# Editing a minibinder against D,D-heptose 1,7-bisphosphate phosphatase

The target was bacterial D,D-heptose 1,7-bisphosphate phosphatase.

Target sequence: MTTTSNKAVFFDRDGTLNVDIDYLHRPEDFIWIEGAKEAIKYVNDKGYLAILVTNQSGVARGYYPEDDVINVYNWMNEELSKIGAHLDALFYCPHHPTGKVLQYAKECTCRKPAAGMVDEACAKFHIDRSKSFLIGDGDRDMECARRAGITGIHYQTGNLLECIKDFC

Starting binder sequence: ERYVADDDGYRYEAVPVYATRRDGRTLYWFRAEVRRGDRPAREKLSPYYRDGDRYYFSLDPDRVLRRIQ

Co-folded model of the target and the binder:
């Protein structure tokens, strides 16, 4: 009997899916981490929702608009489609407490290590946290996973597909 | 020349690598090795600016680099 619950892999973006370039907001600057596209296809094929959860403080700092975050996400999905893969959803935090753009210059519950983005995704997609994972390169991702009650995968180096195969 | 910063438990060791032209402005870039404890080093590309003898990582006035050579 299929429950209404889903399983998901939550992906950090910068430093996990792409080479870490400060304030990356244009597709032409995006460089995939080795095995990243294949890791997403692997979790697609295993029946996981693939959900992007990313802090984007450049918006609060006034370096780029929210539309650039969405444009990179759409471009990522165009690239993934070439290998039959996809991301199912994007959640991002445009806030920072000391940001220059007033509407984004605030404390929030979505900026990792807070779990707000993951909690929102779990509610929206009826996600079973016990069958789900969050993969990221930073300490904030691991703390976010802990607060969200989801197993954290601390990616450090190497082929991302090989890393994720040990867990999924 | 190499530049260093310690930020939030991470150590950055950075070298200037190139400049780019974007939207009529010149951006100057560091390549940094980012370390914490015994973890493998990670690479980060970051824009910087100079004000006098000080270099600021990530275009952030609170992230000052210290020259070591």
């Amino acid at each position: 009997m299929t429950t209404t619950s889903n399983k998901a892999v939550f992906f950090d973006r910068d430093g996990t899916l792409n080479v870490d370039i400060d304030y990356l907001h244009r597709p032409e600057d995006f460089i995939w981490i080795e095995g990243a596209k294949e890791a997403i296809k692997y979790v697609n094929d295993k029946g996981y929702l693939a959900i992007l959860v990313t802090n984007q403080s450049g918006v609060a700092r006034g370096y780029y608009p929210e539309d650039d975050v969405i444009n990179v996400y759409n471009w990522m999905n165009e690239e993934l489609s070439k290998i039959g893969a996809h991301l199912d959803a994007l959640f991002y935090c445009p806030h920072h407490p000391t940001g220059k753009v007033l509407q984004y210059a605030k404390e929030c519950t979505c900026r990792k290590p807070a779990a707000g983005m993951v909690d929102e995704a779990c509610a929206k997609f009826h996600i079973d946290r016990s069958k789900s994972f969050l993969i990221g390169d930073g300490d904030r991702d691991m703390e976010c996973a802990r607060r969200a009650g989801i197993t954290g995968i601390h990616y450090q180096t190497g082929n991302l597909l090989e890393c994720i195969k040990d867990f999924c | 020349e190499r530049y260093v910063a310690d930020d939030d438990g991470y150590r950055y060791e950075a070298v200037p690598v190139y400049a780019t032209r974007r939207d009529g402005r010149t951006l100057y870039w560091f390549r940094a090795e980012v370390r914490r404890g015994d973890r493998p080093a990670r690479e980060k590309l970051s824009p910087y600016y100079r004000d006098g003898d000080r270099y600021y990582f990530s275009l952030d006035p609170d992230r000052v680099l210290r020259r070591i050579q």

Every structure and every verdict on binding here was computed rather than measured.

## Round 1: R39L

R39L weakened the modelled interaction, so the starting design remained the incumbent, the best design so far. Arg39, in a binder loop, had formed a salt bridge with the target's Asp139. With leucine, the binder could not be placed reliably. An uncharged side chain cannot pair with a carboxylate, which may have mattered in this starting arrangement.

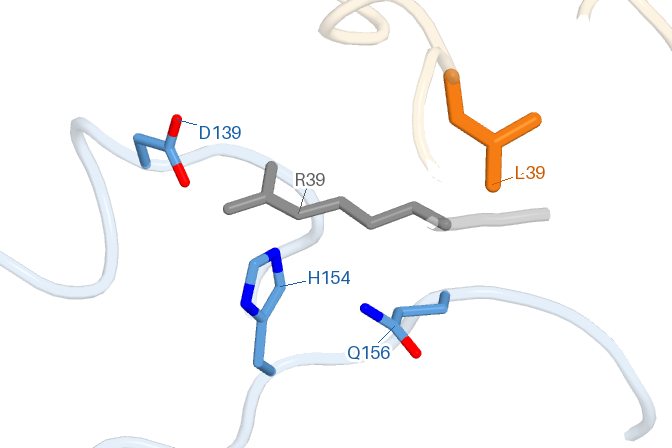
R39L overlaid on the earlier pose, with the old side chain gray, the new one orange and target residues Asp139, His154 and Gln156 blue. Each close-up shows one of several predicted models, with close polar atoms joined by dashes; the discussion ignores those that don't recur across predictions.

## Round 2: R22P, R36H and R42P

Together, R22P, R36H and R42P gave a weaker modelled interaction. The binder's Arg22, Arg36 and Arg42 had paired with the target's Asp29, Asp139 and Asp137, respectively, and the variant had no dependable placement. Besides removing charges, the edits put proline, which lacks a backbone amide hydrogen, into strands 2 and 4. Lost salt bridges or a disturbed sheet could each have been responsible.

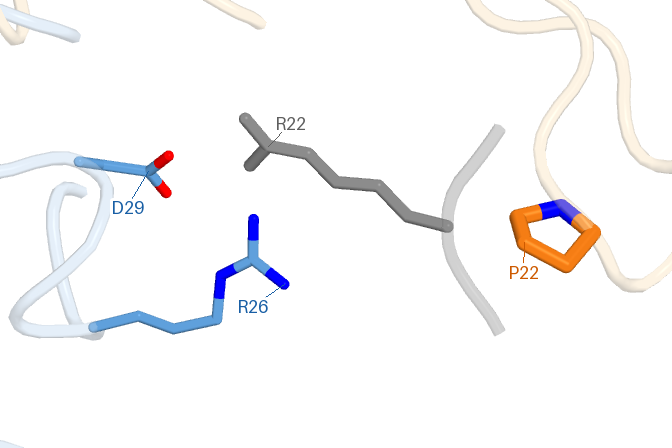
R22P overlaid on the earlier pose, beside target residues Arg26 and Asp29.

## Round 3: K44V, L45Y and S46M

With K44V, L45Y and S46M, the modelled interaction got weaker. On binder strand 4, Lys44 had formed salt bridges with the target's Asp20 and Asp22. Binder Leu45 had made backbone hydrogen bonds to both while resting against target Ile21, and binder Ser46 had hydrogen-bonded to Asp22. The variant's position was uncertain, but two polar groups facing an acidic loop had become hydrophobic, plausibly a poor exchange.

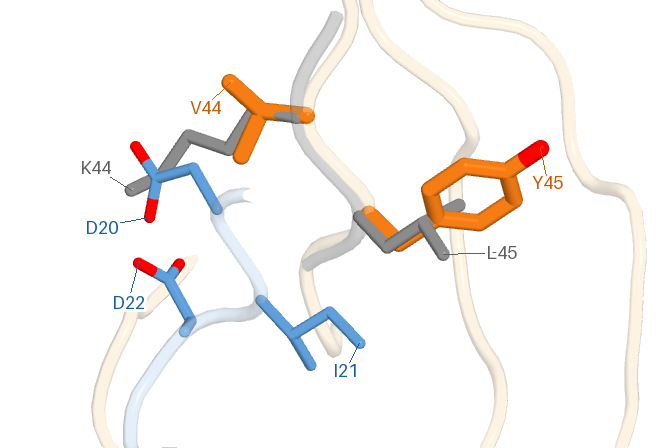
L45Y and K44V overlaid on the earlier pose, with target residues Asp20, Ile21 and Asp22.

## Round 4: R42H

The single edit R42H made the modelled interaction weaker. Arg42 had reached from binder strand 4 to form a salt bridge with the target's Asp137, and no trustworthy pose emerged without it. Histidine is shorter and mostly uncharged at neutral pH, so it probably supplied neither the reach nor the charge.

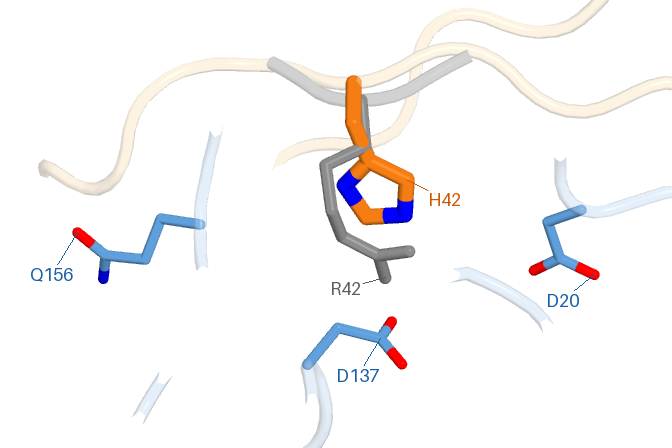
R42H overlaid on the earlier pose, near target residues Asp20, Asp137 and Gln156.

## Round 5: R39L, R42D and L45Y

Combining R39L, R42D and L45Y weakened the modelled interaction, and the starting design stayed. The edits removed arginines paired with the target's Asp139 and Asp137 and enlarged the side chain against its Ile21. Aspartate at binder position 42 may have repelled Asp137, but the unreliable pose left the three effects inseparable.

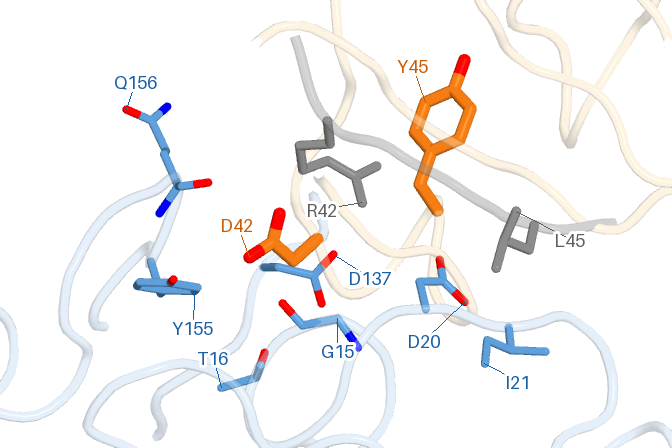
R42D and L45Y overlaid on the earlier pose, among target residues including Asp20, Ile21 and Asp137.

## Round 6: L59M

L59M made the modelled interaction much stronger, and this variant became the incumbent. Leu59, in a binder loop, had made a backbone hydrogen bond to the target's Tyr63. Met59 lay against the target's Tyr23, His25 and Tyr63, a ring-lined patch suited to a hydrophobic side chain.

The whole binder also shifted. Its Asp8 and Arg22 gained salt bridges to the target's Arg61 and Glu28, respectively, and its Trp29 met the target's Asp29. Meanwhile, binder Tyr10 and Arg36 lost their bonds to target Asp139, and binder Lys44 lost its salt bridge to target Asp20. The benefit may therefore have owed more to the new placement than to methionine's own contacts.

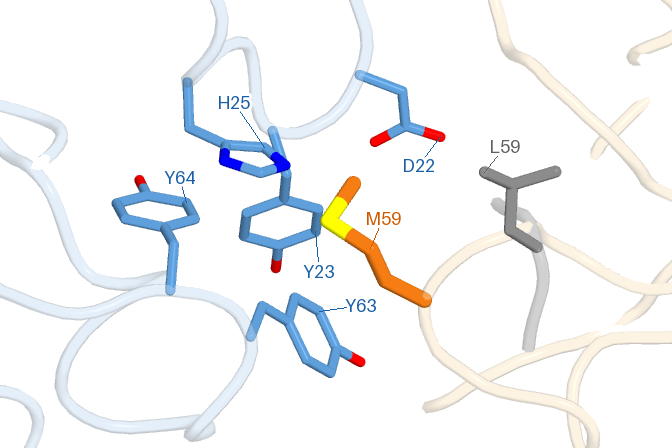
L59M with the old binder overlaid on the new pose, among target residues including Tyr23, His25 and Tyr63.

## Round 7: E43Q

E43Q left the modelled interaction about the same and was not kept. At this site on binder strand 4, glutamate and glutamine both only grazed the target's Asp20, which may be why the charge mattered little. A salt bridge appeared between binder Asp60 and target Lys100 without evident benefit.

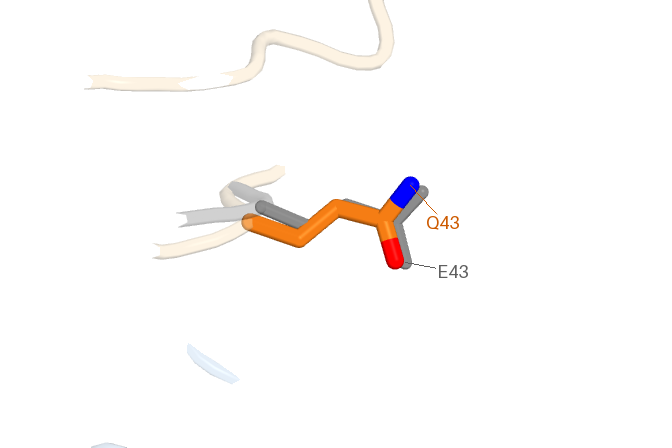
E43Q, with no target residue near enough to be drawn.

## Round 8: R22K

A weaker modelled interaction followed R22K. Arg22, on binder strand 2, had formed salt bridges with Glu28 and Asp29 in a target helix while lying against the target's Arg26. Lysine stayed beside that like charge but lost both bridges. Arginine's longer reach and broad guanidinium group apparently offered something that positive charge alone did not.

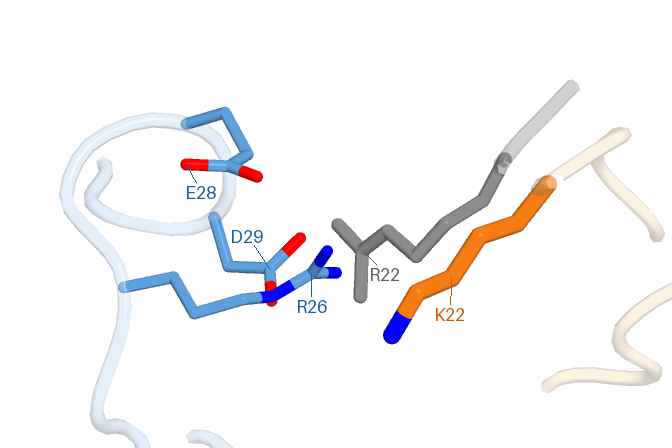
R22K beside target residues Arg26, Glu28 and Asp29.

## Round 9: Y18R

After Y18R, the modelled interaction was essentially unchanged, and the incumbent stayed. Tyr18, on binder strand 2, had made no lasting contact with the target, and arginine merely brushed the target's Ile31. The position seemed too peripheral for the added charge to help.

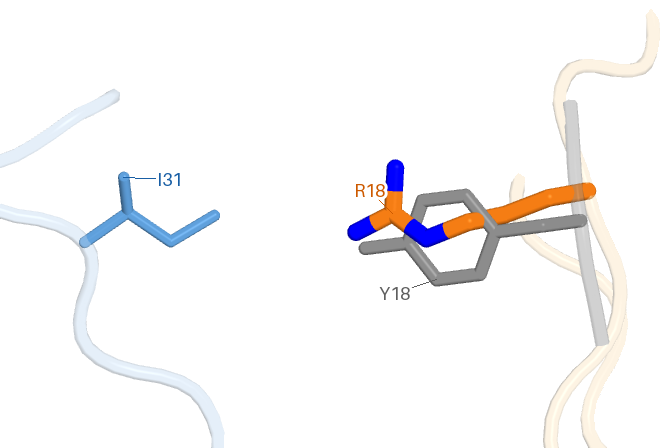
Y18R near target residue Ile31.

## Round 10: R35Q, R54E and F57Y

R35Q, R54E and F57Y left the modelled interaction far weaker. The binder's Arg35 and Arg54 had no persistent target contacts, whereas its Phe57, on strand 5, had rested against the target's Asp22 and Tyr23. The variant could not be positioned with confidence. The added hydroxyl may have fitted poorly, though the other edits also made the binder more negative against an acidic site.

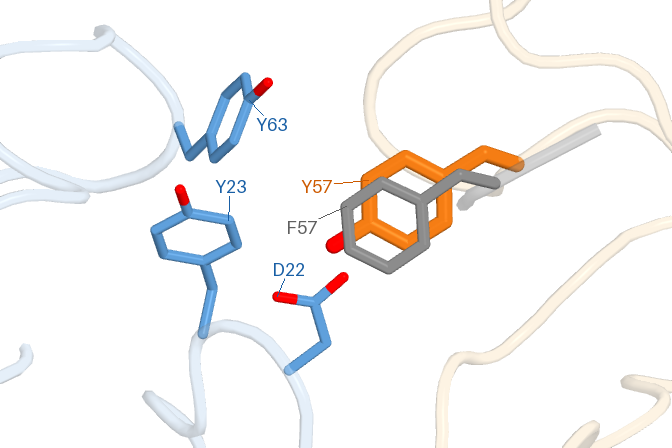
F57Y with target residues Asp22, Tyr23 and Tyr63.

## Round 11: D6E, R39G and M59L

D6E, R39G and M59L strengthened the modelled interaction, and all three passed into the new incumbent. Binder positions 6, on strand 1, and 39, in a loop, had no stable target contact before or after; Arg39 no longer held the salt bridge it had in round 1. The binder's restored Leu59 touched the target's His25 and Tyr63 but not its Tyr23, and binder Asp60 gained a salt bridge to target Lys100.

These contacts did not explain the gain, since the same bridge had brought no benefit in round 7. They did show that the shifted pose could persist without methionine.

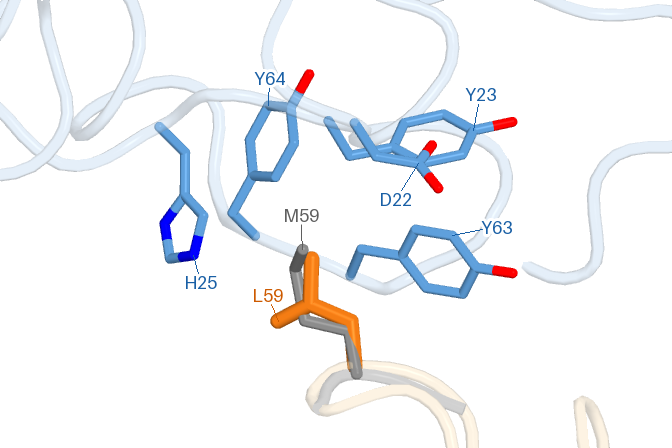
M59L among target residues including Tyr23, His25 and Tyr63.

## Round 12: R22Y, L45V and S46L

With R22Y, L45V and S46L, the modelled interaction became much weaker. The binder adopted a different pose, its Tyr22 lying against the target's Gly62, Tyr64 and Pro65 instead of pairing with Glu28 and Asp29. Binder Val45 made a backbone hydrogen bond to target Ile21 in place of those to Asp20 and Asp22, and binder Leu46 touched Asp22 without serine's hydrogen bond. Losing several polar anchors probably let the strand slip.

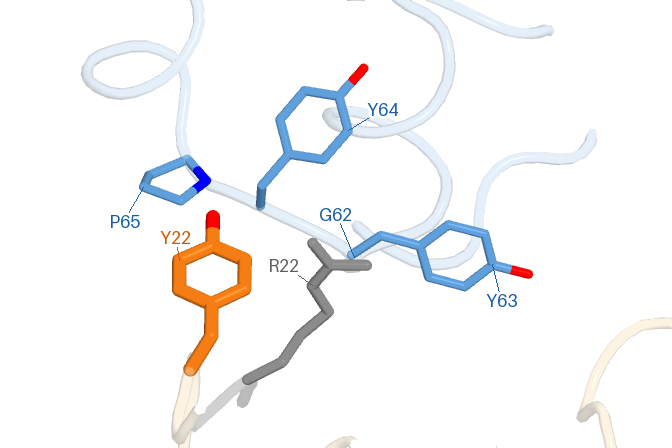
R22Y with the old binder overlaid on the new pose, beside target residues Gly62, Tyr63, Tyr64 and Pro65.

## Round 13: Y55L

Y55L made no appreciable difference to the modelled interaction and was not carried forward. Neither residue at this site on binder strand 5 engaged the target consistently. The salt bridge from binder Asp60 to target Lys100 disappeared, again suggesting that it contributed little.

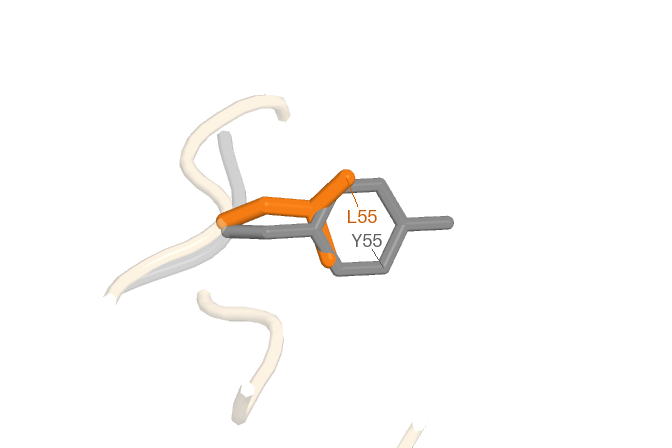
Y55L, with no target residue within drawing range.

## Round 14: L45Y

On its own, L45Y greatly weakened the modelled interaction. The binder's Tyr45 kept the backbone hydrogen bonds to the target's Asp20 and Asp22 and touched its Val19 as well as Ile21. Binder Lys44 even gained a salt bridge to Asp22. However, binder Phe57, Leu59 and Asp60 lost contacts with target Tyr63, His25 and Lys100, respectively. The larger ring may have won local contact by tilting another part of the binder away.

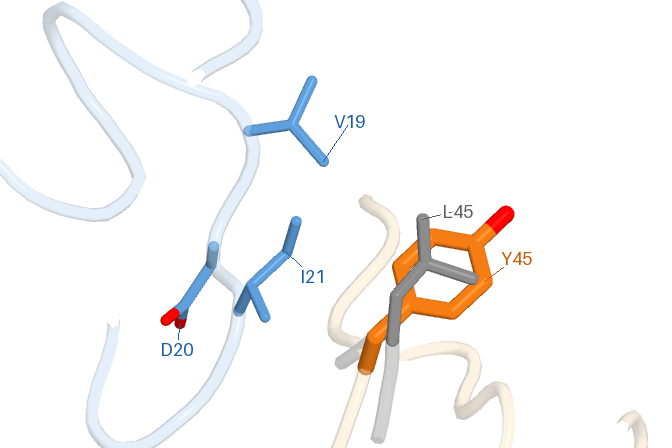
L45Y beside target residues Val19, Asp20 and Ile21.

## Round 15: W29Y, K44V and S46A

W29Y, K44V and S46A produced a far weaker modelled interaction. Trp29, on binder strand 3, had leaned on the target's Ile21 and Asp29. Binder Lys44 had lain along target Asp20 and Asp22, and binder Ser46 had hydrogen-bonded to the latter. No convincing placement was found for the variant. All three side chains shrank and serine's hydroxyl vanished, so the losses may have added up.

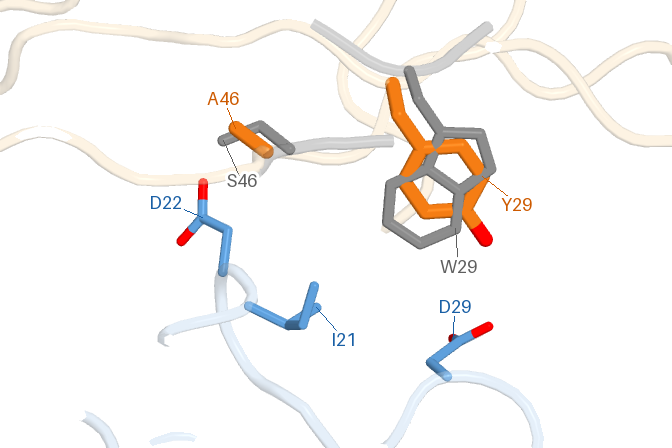
W29Y and S46A overlaid on the earlier pose, with target residues Ile21, Asp22 and Asp29.

## Round 16: D7Y, F57R and R63N

After D7Y, F57R and R63N, the modelled interaction was sharply weaker. The binder's Asp7 had only skimmed the target's Arg61 and Tyr63. Binder Phe57, however, had nestled against target Asp22, Tyr23 and Tyr63, and Arg63, in a binder loop, had formed a salt bridge with that aspartate. Those two positions were the likelier causes, although the variant's pose was too uncertain to tell.

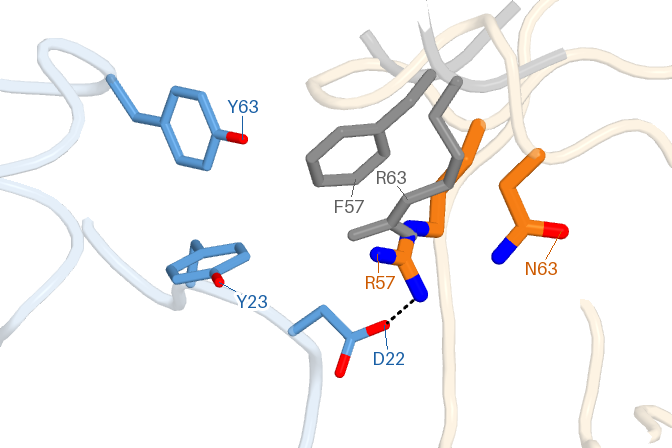
F57R and R63N with target residues Asp22, Tyr23 and Tyr63.

## Round 17: V17P, D60N and P61R

The edits V17P, D60N and P61R made the modelled interaction much weaker. Of the binder residues replaced, only Asp60 had steadily engaged the target, touching and hydrogen-bonding to its Tyr63 and pairing with its Lys100. The variant lacked a reliable pose. Because the Lys100 bridge had seemed dispensable, adding proline to binder strand 2 or removing it from the loop offered other plausible explanations.

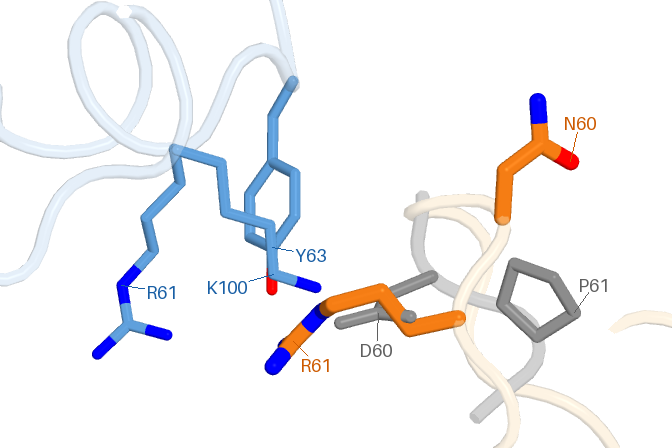
D60N and P61R overlaid on the earlier pose, near target residues Arg61, Tyr63 and Lys100.

## Round 18: R63A

R63A alone weakened the modelled interaction severely. Alanine removed the salt bridge from the binder's Arg63 to the target's Asp22, and the binder no longer had a well-defined placement. This single edit suggested that the arginine was an important anchor, consistent with round 16.

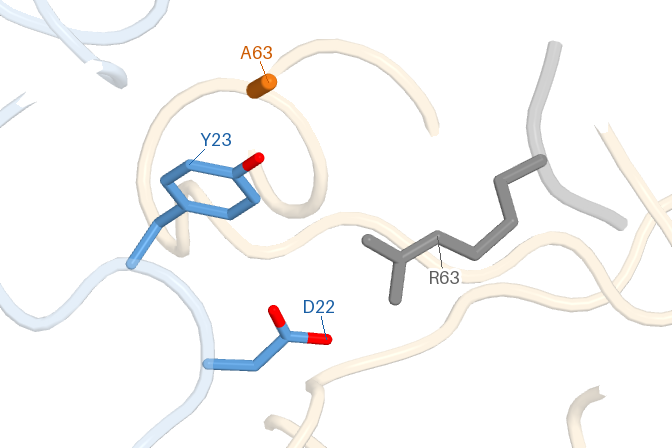
R63A overlaid on the earlier pose, beside target residues Asp22 and Tyr23.

## Round 19: W29V

With W29V, the modelled interaction got far weaker. The binder's Trp29 had spanned the target's Ile21 and Asp29, whereas valine held no lasting contact. New salt bridges, from binder Asp23 to target Arg26 and from binder Lys44 to target Asp22, did not compensate. The broad indole ring probably filled a space that valine was too short to reach.

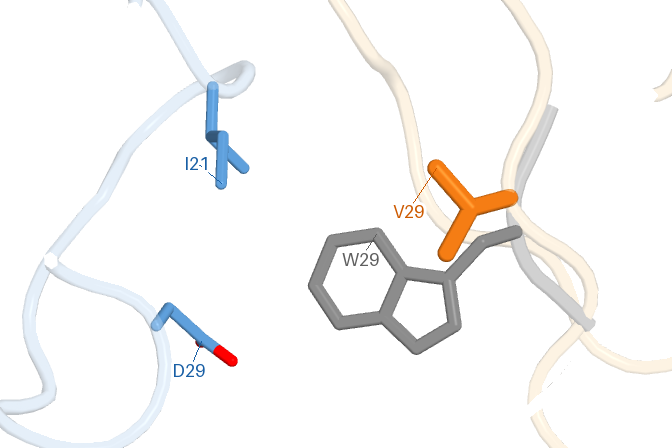
W29V with target residues Ile21 and Asp29.

## The final design

The best design overall was the incumbent from round 11, whose modelled interaction was much stronger than the starting design's and whose interface was predicted with confidence.

Final binder sequence: ERYVAEDDGYRYEAVPVYATRRDGRTLYWFRAEVRRGDGPAREKLSPYYRDGDRYYFSLDPDRVLRRIQ

Because binder position 59 returned to leucine, only D6E and R39G distinguished it from the start. Neither new residue steadily touched the target, and neither edit was tried alone. They may have favored the shifted pose indirectly, but the contacts did not reveal how.

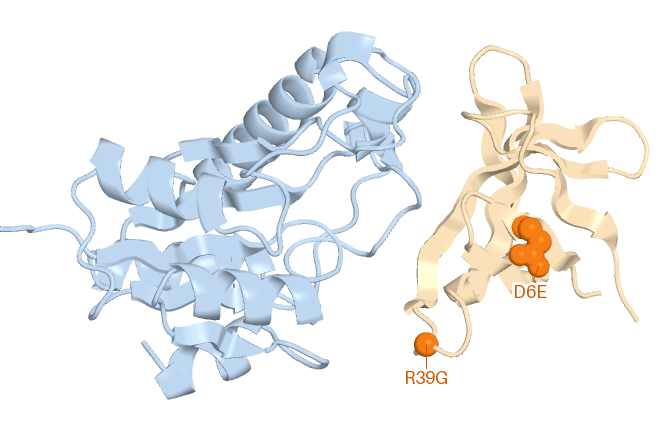
The final complex, with the target pale blue, the binder pale orange and the changes from the start, D6E and R39G, as orange spheres.

## What this target wanted from a binder

The predictions favored a binder strand paired backbone to backbone with the target's loop from Asp20 to Asp22. Binder Leu45 supplied that pairing and a moderately sized hydrophobic side chain against target Ile21. Its polar neighbors, Lys44 and Ser46, faced the aspartates, although they were only tested in combined edits.

Around this strand, the predictions favored arginines aimed at acidic groups: binder Arg22 at target Glu28 and Asp29, binder Arg42 at target Asp20 and Asp137, and binder Arg63 at target Asp22. They also favored a large aromatic residue at binder position 29. The best designs covered the target's Tyr23, His25 and Tyr63 with binder Phe57 and either leucine or methionine at position 59. Binder Asp8 and Asp60 added polar contacts to target Arg61 and Tyr63, respectively, but neither was edited alone.

The predictions disfavored replacing the anchoring arginines, even with lysine at position 22, shrinking binder Trp29 to valine or enlarging binder Leu45 to tyrosine. Combinations that put proline in a strand or a more polar residue at binder position 57 also fared poorly. Extra salt bridges elsewhere did not restore predicted binding once close packing was lost.